Nanobody mutations against ribosomal protein mL53

The nanobody covered a patch of mL53, a large ribosomal subunit protein from Bathycoccaceae, made up of one face of a helix, the neighbouring strands and their adjoining loops. No binding was measured, and every structure and outcome here was computed.

Target sequence: MPLRHLKRVRVQFNPLDPRSTAAREFLARVTTAKAAKSNPECAVEPRVRNDAAPPVVAVEFASGARDQFNVHRMTVDDIARRIKTVSDQMAVKQSLAEAGLKLEDLRFDVRGT

Starting nanobody: QVQLQESGGGLVQPGGSLRLSCAASGSVLRILFMGWYRQAPGKQREQVATITNNGDTNYADSVKGRFTISRDNAKNTVYLQMNSLKPEDTAVYYCNAFSLLRGGSAANSWGQGTQVTVSS

Numbering is sequential along each chain and follows no antibody scheme. At the start, CDR1 and CDR3 of the binder met the target helix around R24, L27, A28 and T31, while CDR2 lay against target P46 and V48. Binder framework residues reached target L16 and N50. Each design was compared with the parent sequence, the best one up to that point.

Design 1. N58Q lengthened a CDR2 residue that grazed target V48 and N50. The predicted effect on target engagement was a large reduction. No reliable pose emerged, so it was unclear why an extra methylene mattered so much.

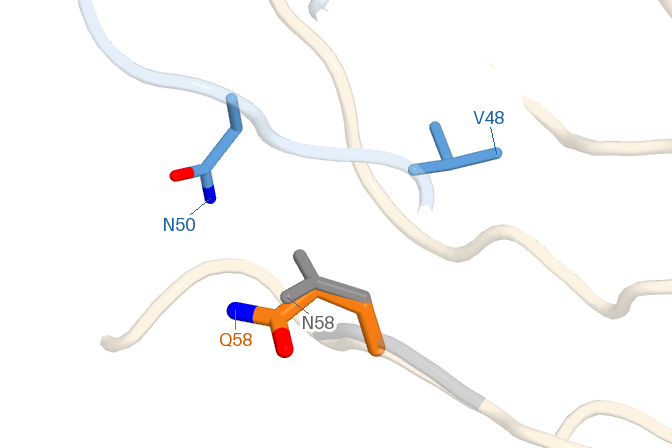
N58Q overlaid on the parent pose near V48 and N50, with the old side chain gray, the new one orange and target residues blue. Each close-up shows one of several predicted models, with close polar atoms joined by dashes; some don't hold up in repeat predictions, and the text doesn't count them.

Design 2. N53S in CDR2 and A106Y in CDR3 changed residues that lightly touched target P46 and A28, respectively. In silico, the pair lowered affinity sharply. The complex could not be modelled with confidence, and neither mutation could be blamed alone.

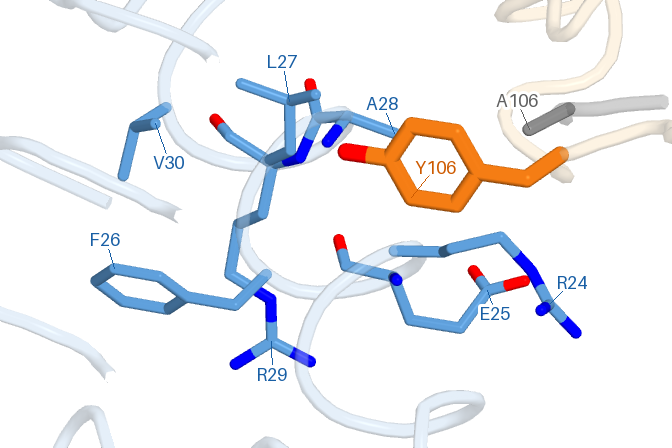
A106Y overlaid on the parent pose beside target residues R24 to V30.

Design 3. F33L replaced a CDR1 ring that packed against target F13, P15, L27 and V48, while N54D added charge where CDR2 brushed V44, E45 and P46. With both, affinity was expected to fall steeply. The pose became uncertain. Leucine may have underfilled the hydrophobic patch, or aspartate may have been repelled by E45.

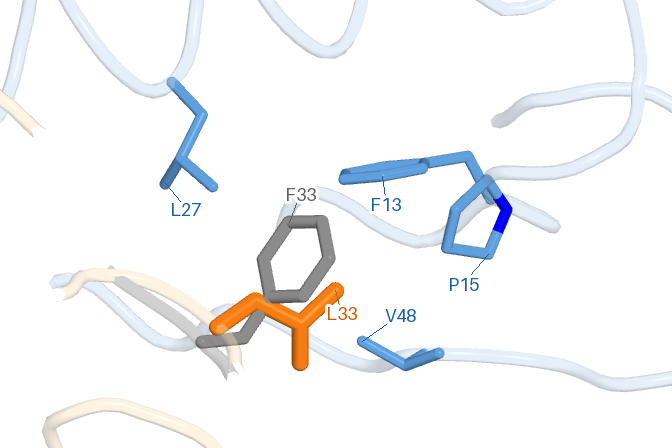
F33L overlaid on the parent pose among target F13, P15, L27 and V48.

Design 4. Y59I in CDR2 and A106F altered residues in slight contact with target N50 and A28, respectively. Predicted engagement was far below that of the parent sequence. Without a dependable pose, the two effects could not be separated.

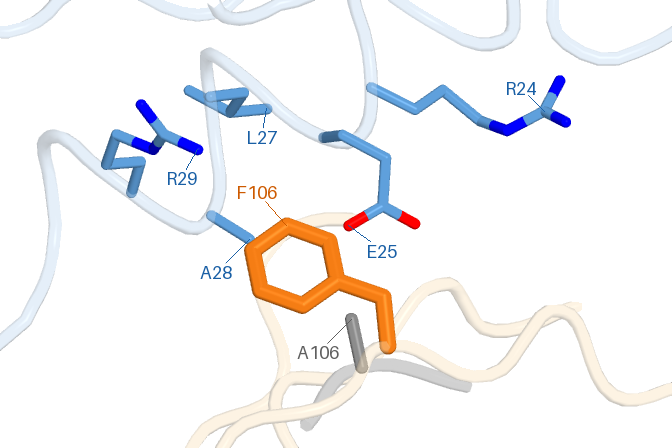
A106F overlaid on the parent pose near target R24, E25 and A28.

Design 5. L32R replaced a CDR1 leucine resting on target L27, A28 and T31, and T52A trimmed a CDR2 threonine resting on P46. In silico, they weakened binding greatly. No convincing pose remained. A charge against this largely nonpolar helix face was a plausible cost, as was lost packing on P46.

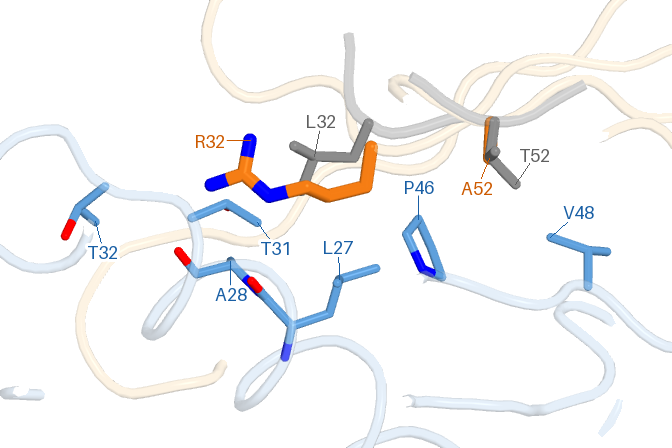
L32R and T52A overlaid on the parent pose near target L27, A28, T31 and P46.

Design 6. F98R replaced a CDR3 phenylalanine lying against target R24 and A28. A binder carrying it was expected to lose much of its affinity. The placement was unreliable, but exchanging an aromatic ring for a positive charge beside R24 probably sacrificed packing and added repulsion.

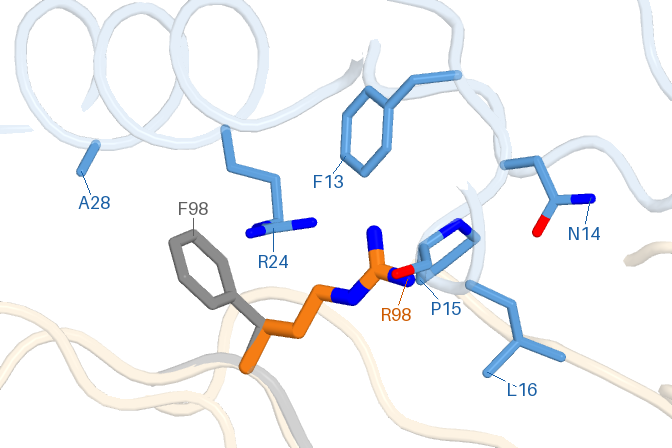
F98R overlaid on the parent pose near target P15, R24 and A28.

Design 7. L32V, Y59R and F98K changed the leucine on the target helix, the tyrosine near target N50 and the ring on target R24 and A28. Their predicted effect on engagement was strongly negative. No pose was trustworthy. Lysine may have repeated the charge conflict suspected in design 6, although the other mutations could also have contributed.

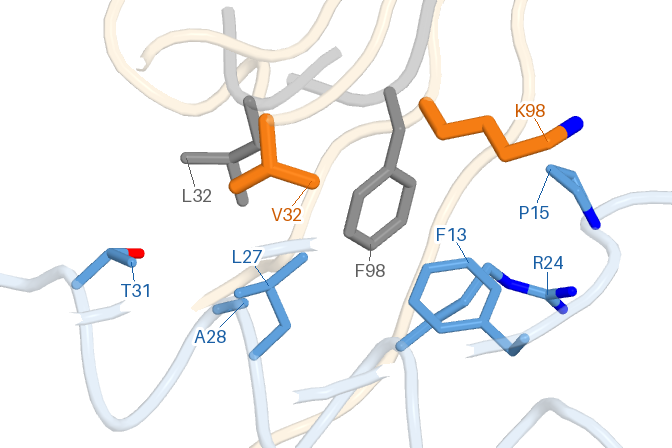
L32V and F98K overlaid on the parent pose near target R24, L27, A28 and T31.

Design 8. A106M alone extended the alanine that skimmed target A28. In silico, it lowered affinity. The pose was too uncertain to explain why, but a longer hydrophobic side chain was evidently not enough here.

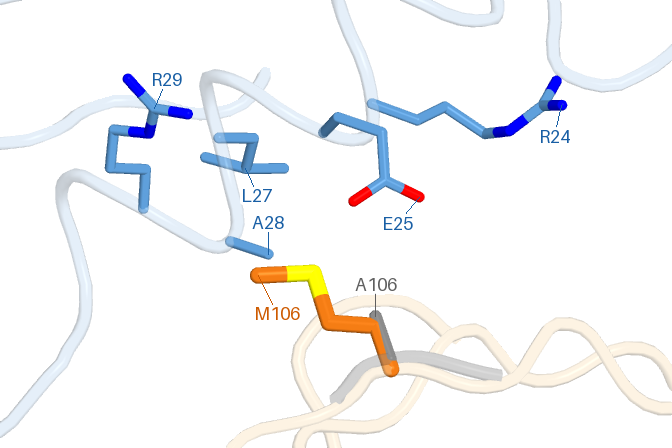
A106M overlaid on the parent pose near target R24, E25 and A28.

Design 9. T50P replaced a CDR2 threonine packed against target V48. With this mutation, affinity was predicted to drop heavily. No credible pose was found. Proline lacks a backbone NH and may have distorted the binder strand supporting this contact.

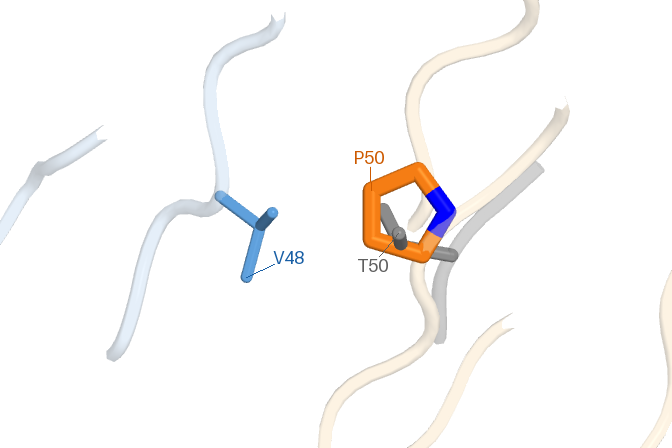
T50P overlaid on the parent pose beside target V48.

Design 10. F33Y added a hydroxyl to the ring on target F13, P15, L27 and V48, and A106Y enlarged the alanine near target A28. Predicted engagement improved greatly, and this became the parent sequence. Y33 kept the hydrophobic contacts, while Y106 packed on target E25 and A28 and hydrogen-bonded to E25. At target N50, a hydrogen bond from the binder's Y59 backbone appeared and one from binder Q47 disappeared. The added helix contacts probably helped, but A106Y had also been in design 2, so its value may have depended on its companions.

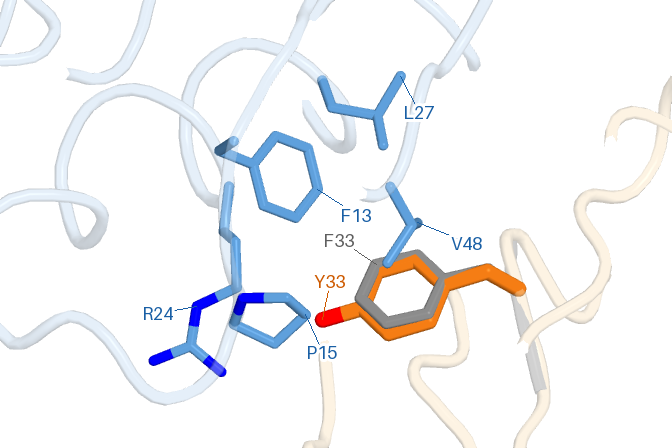
F33Y among target F13, P15, R24, L27 and V48.

Design 11. L100I changed a CDR3 leucine packed against target T32. In silico, it raised affinity, and it was carried forward. I100 rested on target A28 instead, suggesting that its branched shape fitted that part of the helix well.

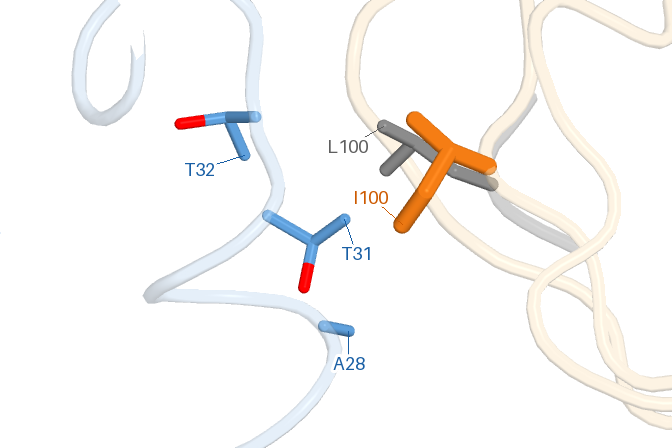
L100I near target A28, T31 and T32.

Design 12. L32V shortened the leucine on target L27 and T31, and N58H put a ring where asparagine grazed V48, R49 and N50. A binder with both was expected to bind much more weakly. There was no secure pose to interpret. Both positions had been changed in earlier losses, so either could have been responsible.

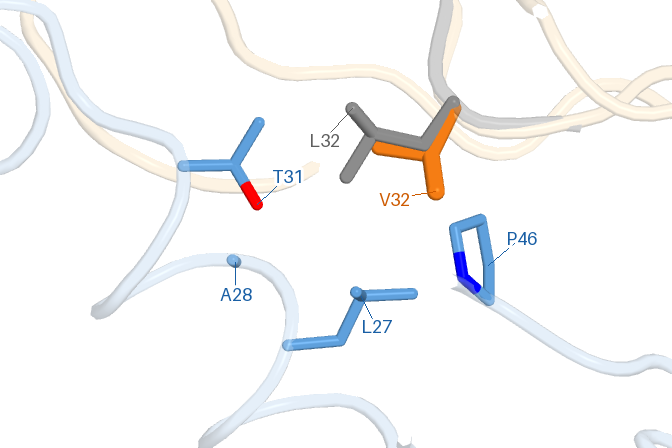
L32V overlaid on the parent pose near target L27, A28, T31 and P46.

Design 13. L29S changed a CDR1 residue with no lasting target contact, I100L reverted the isoleucine on target A28, and N108D charged a CDR3 residue at the edge of target R24. Predicted engagement improved, and all three entered the parent sequence. D108 formed a salt bridge with R24, which also hydrogen-bonded to binder Y33. L100 packed on target T31 and T32, binder F98 lost contact with A28, and S29 stayed clear of the target. The salt bridge was the likeliest source of the gain, though it was not added alone.

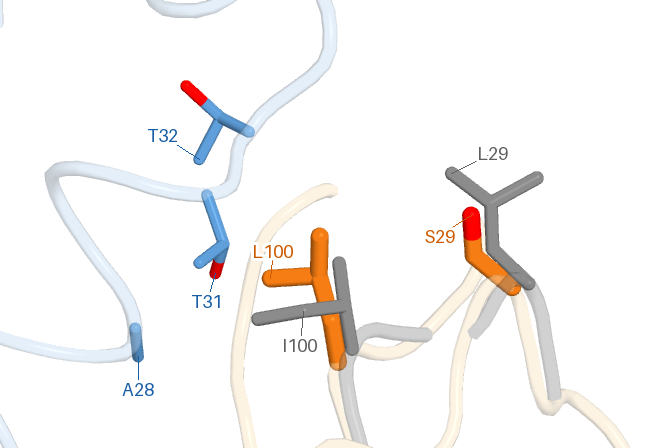
I100L and L29S, with target A28, T31 and T32.

Design 14. N53S altered the residue skimming target P46, Y106F removed the hydroxyl bonded to E25, and D108G removed the charge paired with R24. In silico, the combination reduced affinity. S53 still skimmed P46 and F106 still packed on E25 and A28, but the hydrogen bond and salt bridge were gone. Those losses probably mattered, and binder Y33 also slipped off target L27.

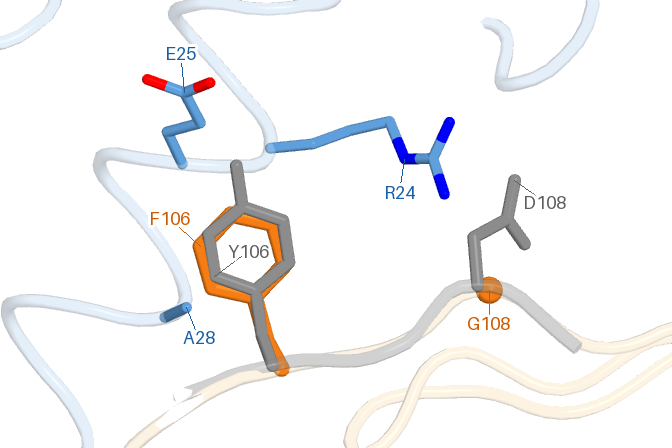
Y106F and D108G near target R24, E25 and A28.

Design 15. D108P alone replaced the aspartate paired with target R24. With proline there, affinity was expected to fall. P108 only brushed R24, and binder Y33 lost its hydrogen bond to R24 and its packing on L27. New hydrogen bonds from binder R30 and Q47 did not compensate. This supported a role for the salt bridge, although proline could also have reshaped the loop.

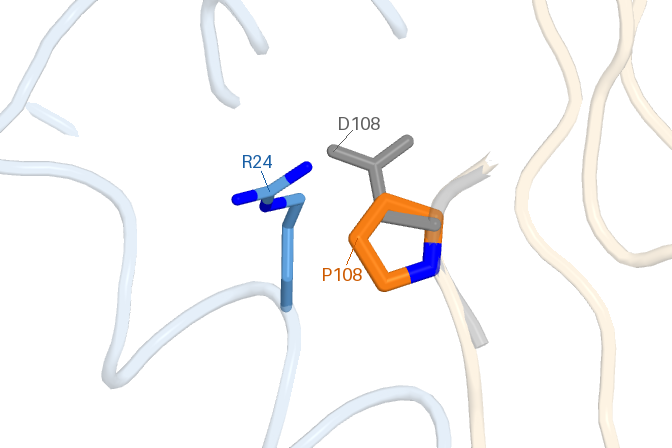
D108P beside target R24.

Design 16. N58Y enlarged an asparagine that by now packed on target V48 and R49. The predicted effect on engagement was a large loss. Y58 kept those contacts, reached N50 and hydrogen-bonded to its backbone. However, binder D56 lost its packing on target R47, and binder Y59 and Y106 lost their hydrogen bonds to N50 and E25. As perhaps with glutamine, a larger side chain seemed to disturb how the binder sat.

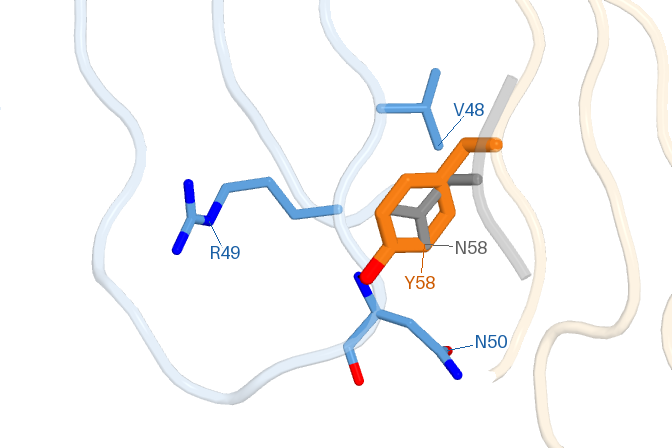
N58Y near target V48, R49 and N50.

Design 17. N53D and T57D put acids at CDR2 positions grazing target P46 and R49, respectively, while Y106L replaced the tyrosine bonded to E25. In silico, affinity fell sharply. D53 still grazed P46, D57 made no stable contact, and L106 packed on E25 and A28 without the hydrogen bond. Binder Y33 again left target L27. The new charges found no partners, which may have compounded the loss at E25.

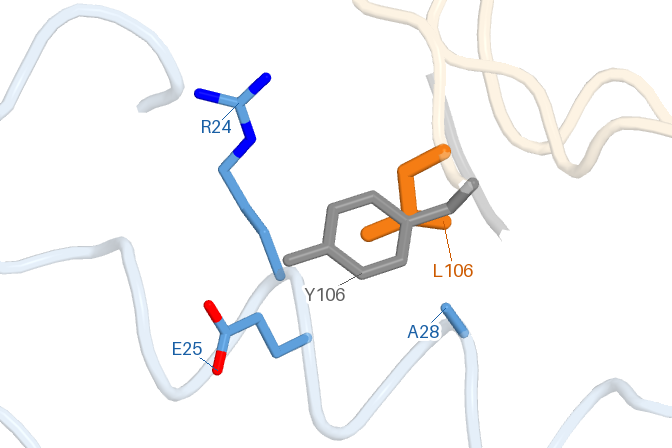
Y106L near target R24, E25 and A28.

The best overall was design 13, which carried L29S, F33Y, A106Y and N108D. It had a confidently modelled interface and was predicted to bind far better than the starting nanobody.

Final sequence: QVQLQESGGGLVQPGGSLRLSCAASGSVSRILYMGWYRQAPGKQREQVATITNNGDTNYADSVKGRFTISRDNAKNTVYLQMNSLKPEDTAVYYCNAFSLLRGGSYADSWGQGTQVTVSS

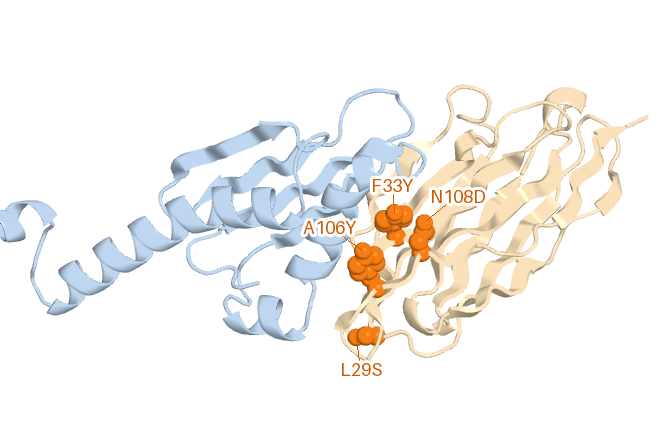
The final complex, with the target pale blue, the binder pale orange and side chains that differ from the start as orange spheres.

For this target, the predictions favored a hydrophobic centre bordered by matched polar groups. The centre comprised an aromatic ring at binder position 33 over target F13, P15, L27 and V48, leucine at 32 on the helix, phenylalanine at 98 against R24, and leucine or isoleucine at 100. At the border, they favored tyrosine at 106 for target E25 and aspartate at 108 for R24. Binder T50, T52 and N58 held the target's P46 to R49 stretch, with support from two residues never varied: D56, paired with target R47 and R49, and W110, packed on L16. The predictions argued against positive charge at 98, proline at 50 or 108, and anything larger than asparagine at 58. Less certainly, since these mutations came in combinations, they disfavored replacing L32, shrinking the ring at 33, dropping the hydroxyl at 106 or adding unpaired acids to CDR2.